Antibody swaps against beta-lactamase HcpC

Target, beta-lactamase HcpC from Moraxella ovis: MYYGGHGVRQDYAQATAWYRKAAEPGHADTQFNLGNMYNNGRGVRQDYAQAMAWYKKAYAQGHAKAAYNIGVFHYNGEGVRQNKSTAKEWFGKTCELGNQDGCDEYRKLNQQGY

Starting antibody Fv: VH: QVQLVQSGPEVKKPGASVKVSCKASGYTFTSFYLSWVRQAPGQGLEWLGWINPRSGNTNYAQKFQGRVTMTTDTSTSTASMELRSLRSDDTAVYYCARDEDTNESGYYYRLIRAFDPWGQGTLVTVSS VL: DIQMTQSPVSLSASVGDRVTITCRASQSIFKDLNWYQQKPGRAPKLLIYYASKLHTGGPSRFSGRGSETEFSLTISSLQPEDFATYYCQQALDYPYTFGQGTKLEIK

Co-folded model of the target and the binder:
């Protein structure tokens, strides 16, 4: 793909720039997909904190699956200190956005006293 | 196709440590949590904890907190569990098992907590 | 810890029989219950997850049902390969816990 042996690093920077530009205002699904790229290390170096940041932007645009993934990060302690009470809050936000899986996970944690 | 192949049996004395390894193949190692479960002779199953191979984060059952360490090597798709300060009641078959999807697709997933597949098991015998 | 109690502890049955094994949780686990089959000298094998969902490739004669605290596994027509020990397992909260097992033997 790239000449000079350093094209891999330059590809990541260009890919990130393209996704960041497309993901900025009004593009919740693109913001969610950029979060997924950081979560999996596809096209960028894997980074849970960056994944979280992009998921929060998508959530601000009403993206329920992004809120769910933030809840899972808190539930399992990925990129943040594990905190099931915070996970419950994010599953509650997921539920408020109409996603039933968020409602179900909220109820389970609520029963457990979180 | 999906396989977890464990290290061979171990015989240890009380107070020693044991390390059991588990090599994964046939799936993306970092996409699933990996749990360890043991079964004492003639007894039921007991969960020890899980590790996320992607992050290295762990969650240990309280009973084993302080005695168990779980690690992974993603370059060889291998998980390891070390149990320290062994006692005779630690004699058991130790299994690794693939656990909970870590959202490999990068899209929405549900928390599914089931063990599939299991390794063939490693007998650890603790006797004086 | 969430305690899981299986009944019966052992059961003798004939090929072709309908068999039901039960599992009770000490508190509600919603539908976060799995069933495993284990043959002597072998690792457990996932059979049912989420109370009622048959694992991919599992025989359709196996079914699970239940929620909250009461669950059951039913084998509609027992086959020779079904003689094994069956374990339920709750997946709601740490530590994950298993029932004590139900040994199904040929009559």
């Amino acid at each position: 793909m790239y000449y000079g042996g350093h094209g891999v690093r330059q590809d990541y920077a260009q890919a990130t720039a393209w996704y960041r530009k497309a993901a900025e205002p009004g593009h919740a699904d693109t913001q969610f997909n950029l979060g997924n790229m950081y979560n999996n290390g596809r096209g960028v170096r894997q980074d849970y904190a960056q994944a979280m940041a992009w998921y929060k932007k998508a959530y601000a645009q009403g993206h329920a699956k992004a809120a769910y993934n933030i809840g899972v990060f808190h539930y399992n302690g990925e990129g943040v200190r594990q905190n099931k009470s915070t996970a419950k809050e994010w599953f509650g936000k997921t539920c408020e956005l109409g996603n039933q899986d968020g409602c179900d996970e909220y109820r389970k944690l609520n029963q457990q006293g979180y | 196709q999906v396989q977890l192949v464990q290290s061979g049996p171990e015989v240890k004395k009380p107070g020693a440590s044991v390390k059991v390894s588990c090599k994964a193949s046939g799936y993306t190692f970092t996409s699933f949590y990996l749990s360890w479960v043991r079964q004492a002779p003639g007894q039921g199953l007991e969960w020890l904890g899980w590790i996320n191979p992607r992050s290295g984060n762990t969650n240990y059952a309280q009973k084993f907190q302080g005695r168990v360490t779980m690690t992974t090597d993603t370059s060889t798709s291998t998980a390891s569990m070390e149990l320290r300060s062994l006692r005779s009641d630690d004699t058991a078959v130790y299994y690794c098992a693939r656990d909970e999807d870590t959202n490999e697709s990068g899209y929405y997933y549900r928390l599914i907590r089931a063990f599939d597949p299991w390794g063939q098991g490693t007998l650890v015998t603790v006797s004086s | 810890d969430i305690q899981m109690t299986q009944s019966p502890v052992s059961l003798s049955a004939s090929v072709g029989d309908r068999v039901t094994i039960t599992c009770r949780a000490s508190q509600s686990i919603f539908k976060d219950l799995n069933w495993y089959q284990q043959k002597p000298g072998r690792a457990p094998k996932l059979l049912i997850y989420y109370a009622s969902k048959l694992h991919t490739g599992g025989p359709s004669r196996f079914s699970g049902r239940g929620s909250e605290t009461e669950f059951s596994l039913t084998i509609s027509s027992l086959q020779p390969e079904d003689f094994a020990t069956y374990y339920c397992q709750q997946a709601l909260d740490y530590p994950y816990t298993f029932g004590q097992g139900t040994k199904l033997e040929i009559k």

The site is mostly helical. Heavy-chain loops meet target N39, Y48 and the stretch from Y75 to E78, while light-chain loops meet target K84 and the helix from R107 to Q112. Numbering is sequential along each chain.

Every structure here is modelled, and every verdict on binding is a prediction drawn from such a model, not a measurement. Each mutant is made from and compared with the template, the best design so far.

1. Problem: Does heavy-chain N103Q/light-chain F30Q make this antibody a better binder? Solution: No, it is predicted to be a far worse one. In the template, heavy-chain N103 only grazes the target, whereas light-chain F30 rests against target R107, K108 and Q111. The mutant cannot be placed reliably. Glutamine may cover those long side chains less well than a phenyl ring, though either swap could be responsible.

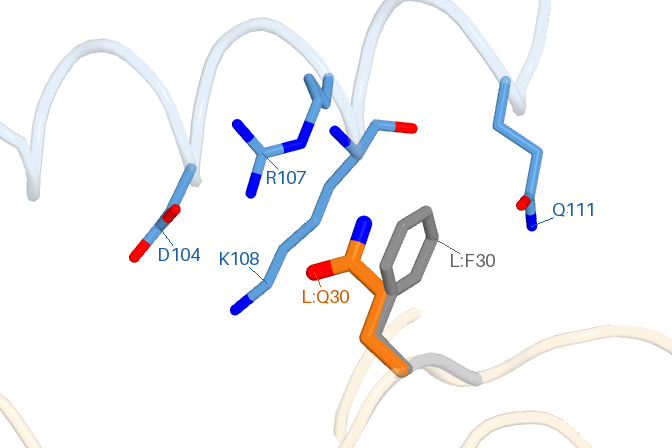
Light-chain F30Q is overlaid on the template's pose near target R107, K108 and Q111, with the old side chain gray, the new one orange and target residues blue. Each close-up shows one of several predicted models, with close polar atoms joined by dashes; a bond that most other predictions lack is treated as absent in the text.

2. Problem: Assess whether heavy-chain Y108H/light-chain Y50E damages binding to the target. Solution: It does; predicted binding suffers. Heavy-chain Y108 brushes target Y68 and N69, while histidine hydrogen-bonds to target N39 and N69 and leans on V72. Light-chain position 50 has no lasting contact before or after. The added contacts do not explain the decline.

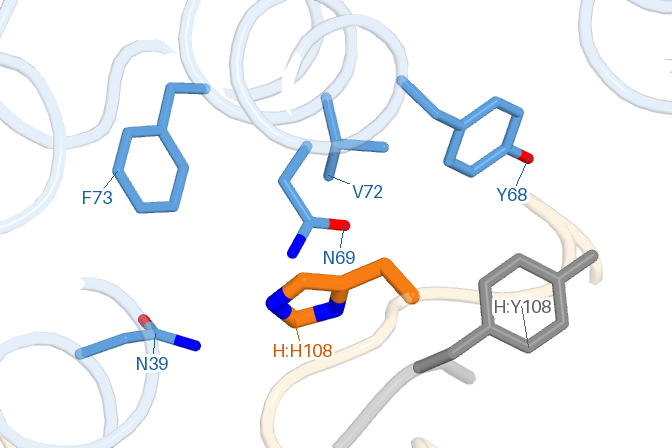
Heavy-chain Y108H is shown in the mutant's pose near target N39, N69 and V72.

3. Problem: How does heavy-chain Y108Q/light-chain D32Q look for binding? Solution: Very poor; modelled binding deteriorates sharply. Heavy-chain Y108 makes only faint contact, but light-chain D32 forms a salt bridge with target K108. No dependable pose emerges, plausibly because neutral glutamine cannot preserve that charge pair.

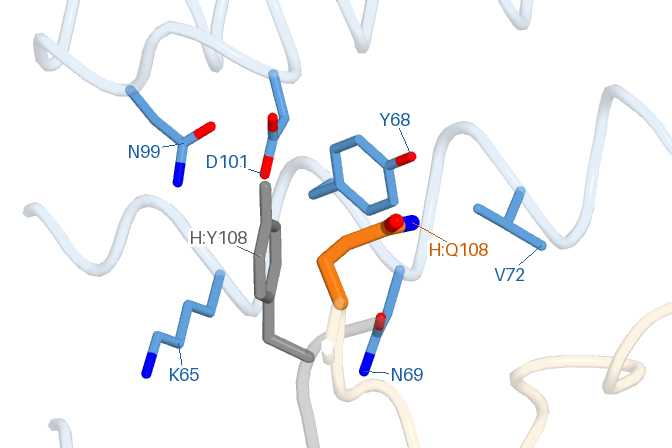
Heavy-chain Y108Q is overlaid on the template's pose near target Y68 and N69.

4. Problem: Is binding lost with heavy-chain R54Y/light-chain F30Y? Solution: Yes, predicted binding declines steeply. Heavy-chain R54 hydrogen-bonds to the backbone of target N39 and lies against Y48, a reach that rigid tyrosine may not match. The light-chain swap adds a hydroxyl to the ring covering target R107, K108 and Q111. The mutant's placement is uncertain, so blame stays open.

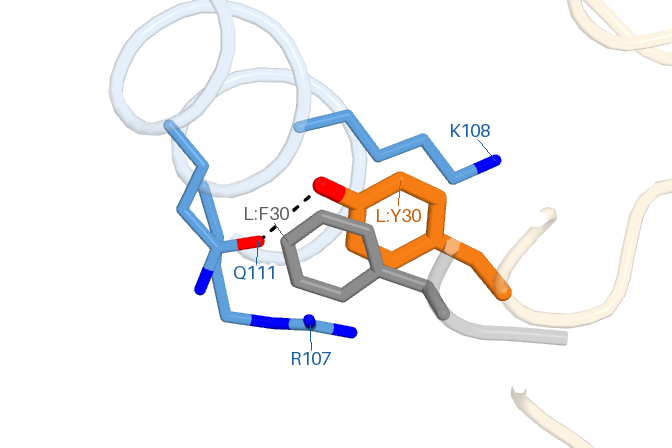
Light-chain F30Y appears beside target R107, K108 and Q111.

5. Problem: Does heavy-chain N103K/light-chain S28T make a better binder? Solution: No, a much worse one is predicted. Heavy-chain N103 skims target N39, N40 and N69, and the light-chain S28 backbone hydrogen-bonds to target Q111. Lysine's charge or threonine's branching might disturb these loops, but there is no trustworthy pose to check.

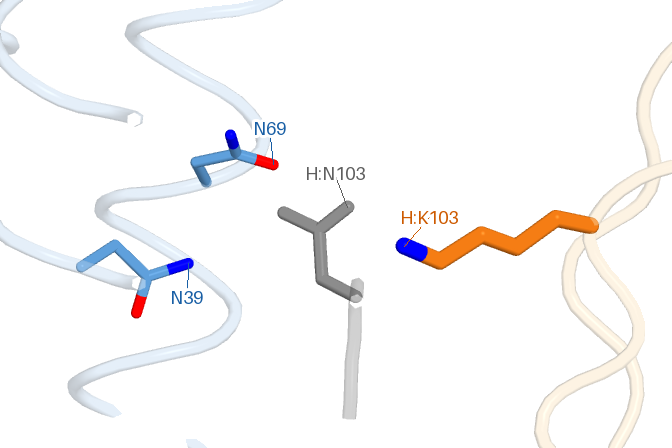
Heavy-chain N103K is overlaid on the template's pose near target N39 and N69.

6. Problem: Assess whether heavy-chain T102N/light-chain K31N damages binding. Solution: It doesn't; predicted binding improves, and this mutant becomes the template. Neither old residue holds the target steadily, and of the new ones only heavy-chain N102 grazes it, at target N40. These contacts leave the gain unexplained.

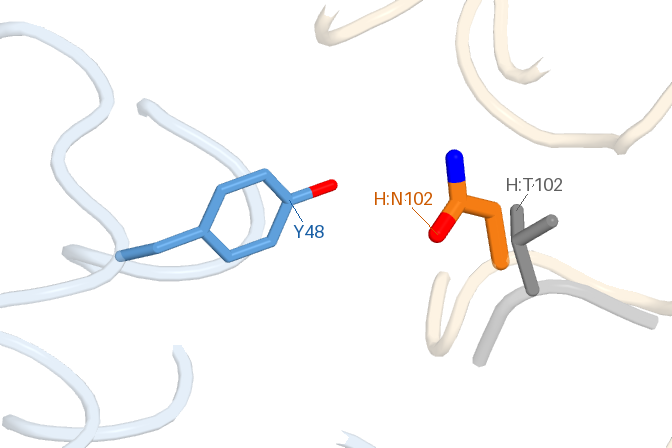
Heavy-chain T102N is drawn with target Y48.

7. Problem: How does heavy-chain N57A/Y109I look for binding? Solution: Very poor; expected binding falls greatly. In the template, heavy-chain N57 hydrogen-bonds to target E78 and the backbone of N76 and G77, while heavy-chain Y109 just reaches target Y68. The mutant finds no convincing pose. Alanine's side chain cannot form those bonds, a likely but unisolated cause.

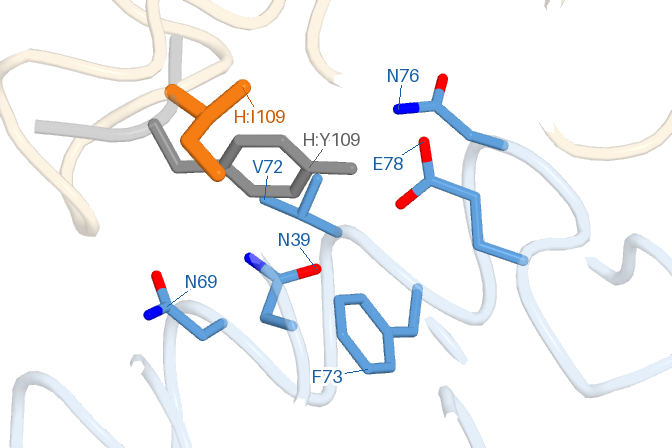
Heavy-chain Y109I is shown with target N69, V72 and F73.

8. Problem: Is binding lost with heavy-chain Y33F/light-chain L92Y? Solution: Yes, computed binding declines. Lacking the hydroxyl, heavy-chain F33 still touches target N76 but loses the hydrogen bonds to N76 and E78, and neighbouring packing loosens. Light-chain Y92 trades a bond to target Y75 for bonds to K108, Q111 and Q112, apparently without compensating.

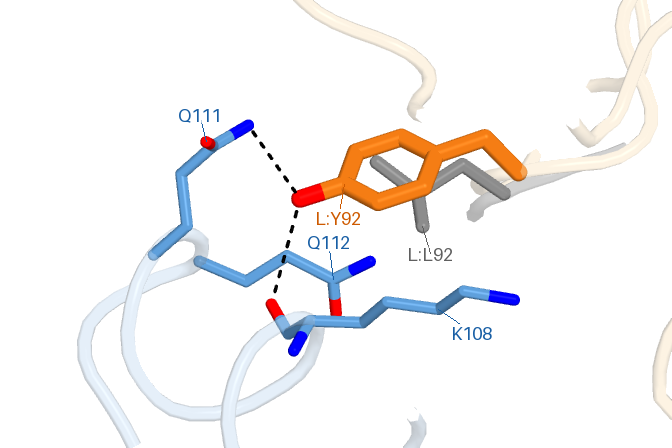
Light-chain L92Y appears beside target K108, Q111 and Q112.

9. Problem: Does heavy-chain N57V/light-chain F30I make a better binder? Solution: No, a far worse one in the prediction. Heavy-chain V57 loses asparagine's bonds to target N76, G77 and E78, the pose shifts, and heavy-chain Y33 loses its hydrogen bonds too. Light-chain I30 still covers target K108 and Q111 and adds R107, which suggests the trouble lies with the nonpolar valine.

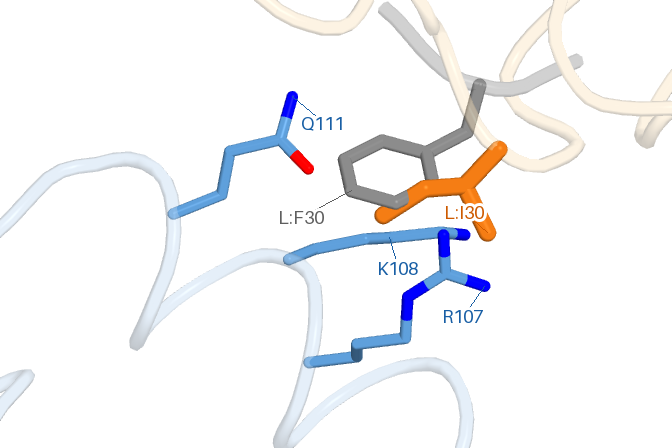
Light-chain F30I is drawn with target R107, K108 and Q111.

10. Problem: Assess whether heavy-chain S31D/Y107N damages binding. Solution: It doesn't; modelled binding improves, and both swaps join the template. Heavy-chain position 31, previously unengaged, gains a salt bridge to target R42 as heavy-chain E104 loses its own. Heavy-chain N107 gives up tyrosine's contacts with target K65, Y68, N99 and D101 and only brushes N36 and N69, but heavy-chain Y108 takes over at target K65 and D101. Either exchange may underlie the gain.

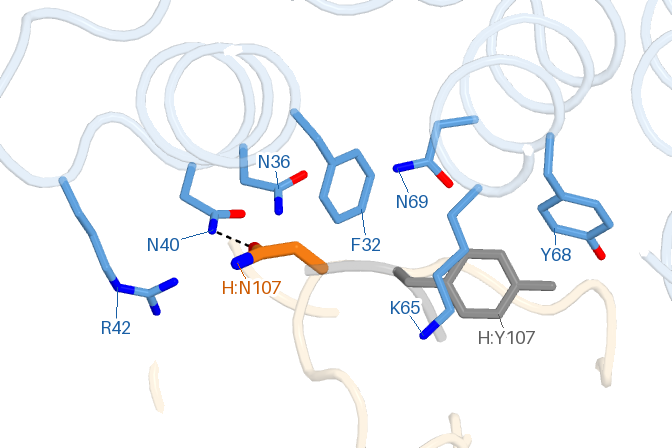
Heavy-chain Y107N is shown with target N36, K65, Y68 and N69.

11. Problem: How does heavy-chain D31G/L111I look for binding? Solution: Very poor; predicted binding drops sharply. Glycine forfeits the salt bridge to target R42. Heavy-chain I111 keeps target V72 and E105 and adds Y75 and F91, yet the light-chain S28 bond to target Q111 disappears. Extra packing seemingly cannot offset the lost polar contacts.

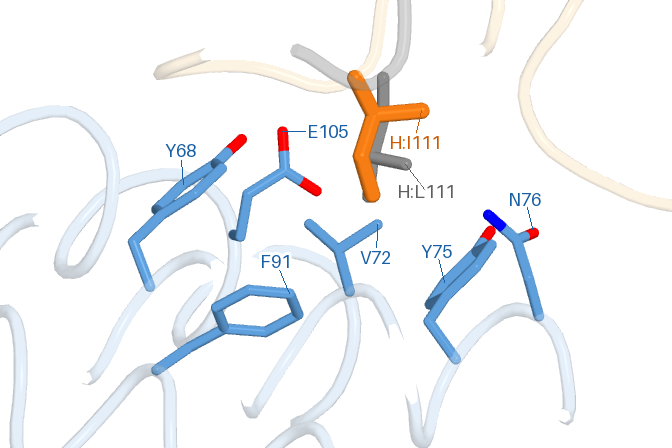
Heavy-chain L111I appears among target V72, Y75, F91 and E105.

12. Problem: Is binding lost with heavy-chain Y33N/N52D? Solution: Yes, a large decline is predicted. Both original residues hydrogen-bond to target E78, and the mutant has no reliable pose. Asparagine is probably too short to replace tyrosine, while aspartate would set a negative charge beside the target's glutamate.

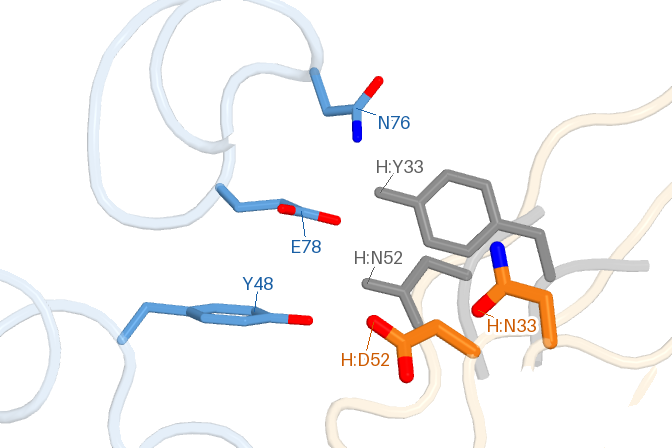
Heavy-chain Y33N/N52D is drawn with target Y48, N76 and E78.

13. Problem: Does heavy-chain R110Q/light-chain N31D make a better binder? Solution: No, it is expected to be far worse. Heavy-chain Q110 turns a glancing contact with target D101 into a hydrogen bond, and light-chain position 31, formerly unengaged, gains a salt bridge to target K108. The light-chain S28 bond to target Q111 is lost, but the contacts hardly explain so large a fall.

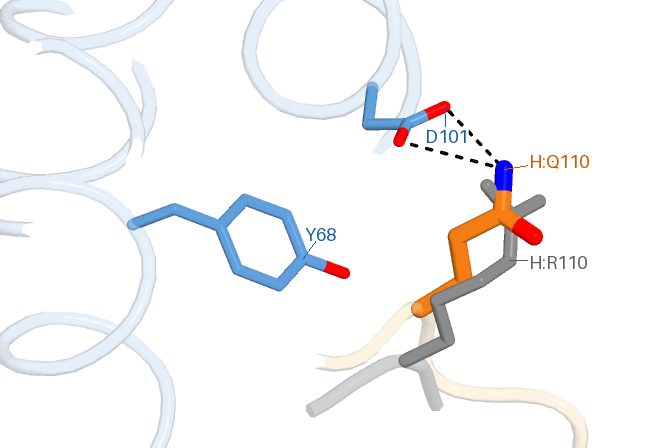
Heavy-chain R110Q is shown with target Y68 and D101.

14. Problem: Assess whether heavy-chain Y108L/R110G damages binding. Solution: It does; computed binding suffers badly. In this template, heavy-chain Y108 lies against target K65 and Y68 and hydrogen-bonds to N99 and D101. Leucine, with no hydroxyl, settles instead on target N69, V72 and F73. Heavy-chain position 110 makes little contact either way, though glycine may loosen the loop. The light-chain S28 bond is again lost.

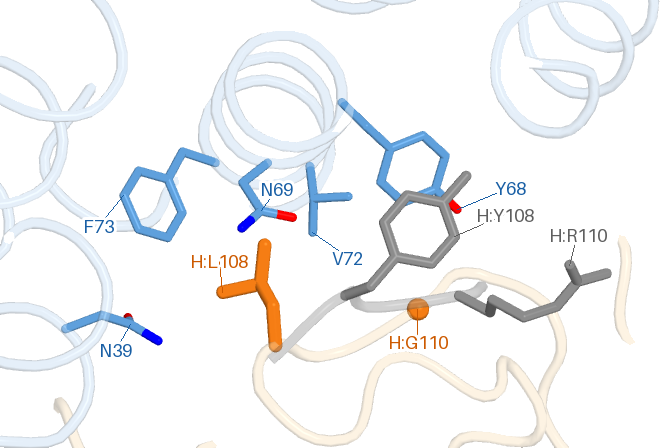
Heavy-chain Y108L/R110G is shown in the mutant's pose near target Y68, N69, V72 and F73.

15. Problem: How does light-chain S28R/F30S look for binding? Solution: Very poor; predicted binding deteriorates greatly. Arginine only grazes target Q111, losing the backbone hydrogen bond. Serine reaches target K108 alone, where phenylalanine also spans R107 and Q111. Together the swaps probably weaken the hold on this helix.

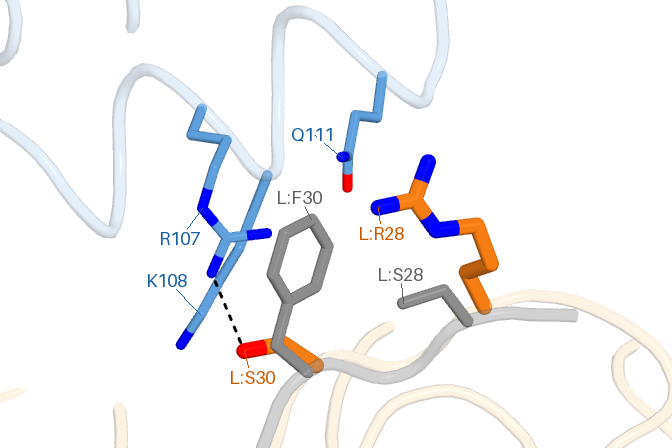
Light-chain S28R/F30S appears beside target R107, K108 and Q111.

16. Problem: Is binding lost with heavy-chain D99N/light-chain Y94S? Solution: No, a gain is predicted, and the template takes both swaps. Heavy-chain position 99 has no steady contact in either form, and light-chain S94 sheds tyrosine's faint contacts with target Y75, N76, Q82 and K84. Heavy-chain R54 gains a hydrogen bond to target N39, so the benefit may be indirect.

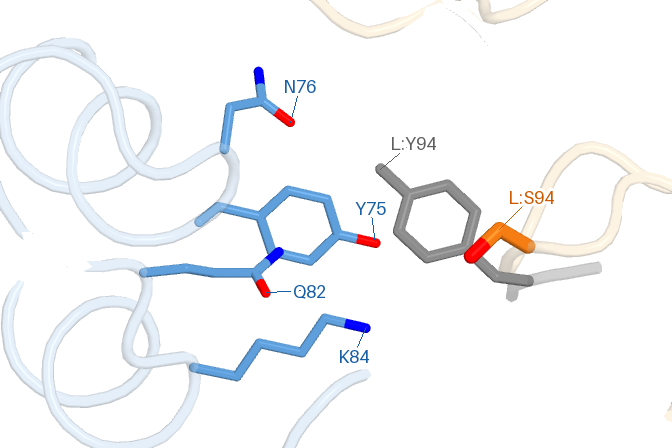
Light-chain Y94S is drawn with target Y75, N76, Q82 and K84.

The best design overall carries heavy-chain S31D/D99N/T102N/Y107N and light-chain K31N/Y94S. It is predicted to bind far better than the start, with a confidently modelled interface.

Final sequence: VH: QVQLVQSGPEVKKPGASVKVSCKASGYTFTDFYLSWVRQAPGQGLEWLGWINPRSGNTNYAQKFQGRVTMTTDTSTSTASMELRSLRSDDTAVYYCARNEDNNESGNYYRLIRAFDPWGQGTLVTVSS VL: DIQMTQSPVSLSASVGDRVTITCRASQSIFNDLNWYQQKPGRAPKLLIYYASKLHTGGPSRFSGRGSETEFSLTISSLQPEDFATYYCQQALDSPYTFGQGTKLEIK

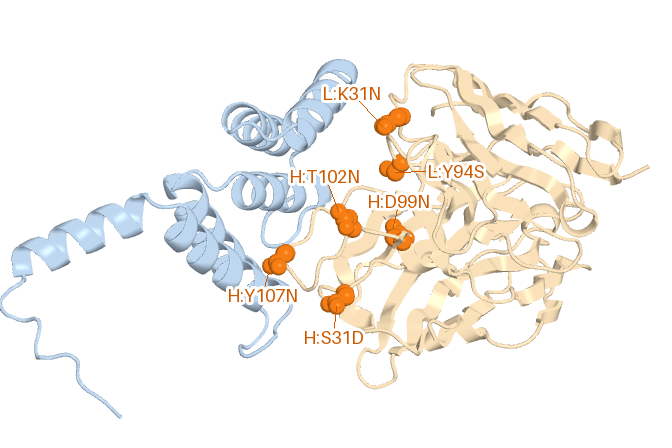
The whole final complex shows the target in pale blue and the antibody in pale orange, with changed side chains as orange spheres.

Because the swaps come in pairs, lessons about single positions are inferences. The predictions favor a hydrogen-bond network around target N76, G77 and E78, supplied by the hydroxyls of heavy-chain Y33 and S55 and the neutral amides of heavy-chain N52 and N57. Nearby, the long heavy-chain R54 reaches target N39 and Y48, heavy-chain N107 bonds to target N36, and heavy-chain W50 and L111 provide packing. An acid at heavy-chain 31 and tyrosine at heavy-chain 108 seem worth keeping, although neither is among the final model's steady contacts.

On the light chain, the predictions favor F30 spread across target R107, K108 and Q111, a small S28 whose backbone bonds to target Q111, L92 against target K108, and acidic D32 and D93 paired with target K108 and K84 respectively. They argue against stripping hydrogen-bonding groups or adding negative charge near target E78, against replacing light-chain F30, and against gaining local contacts at the expense of established ones elsewhere.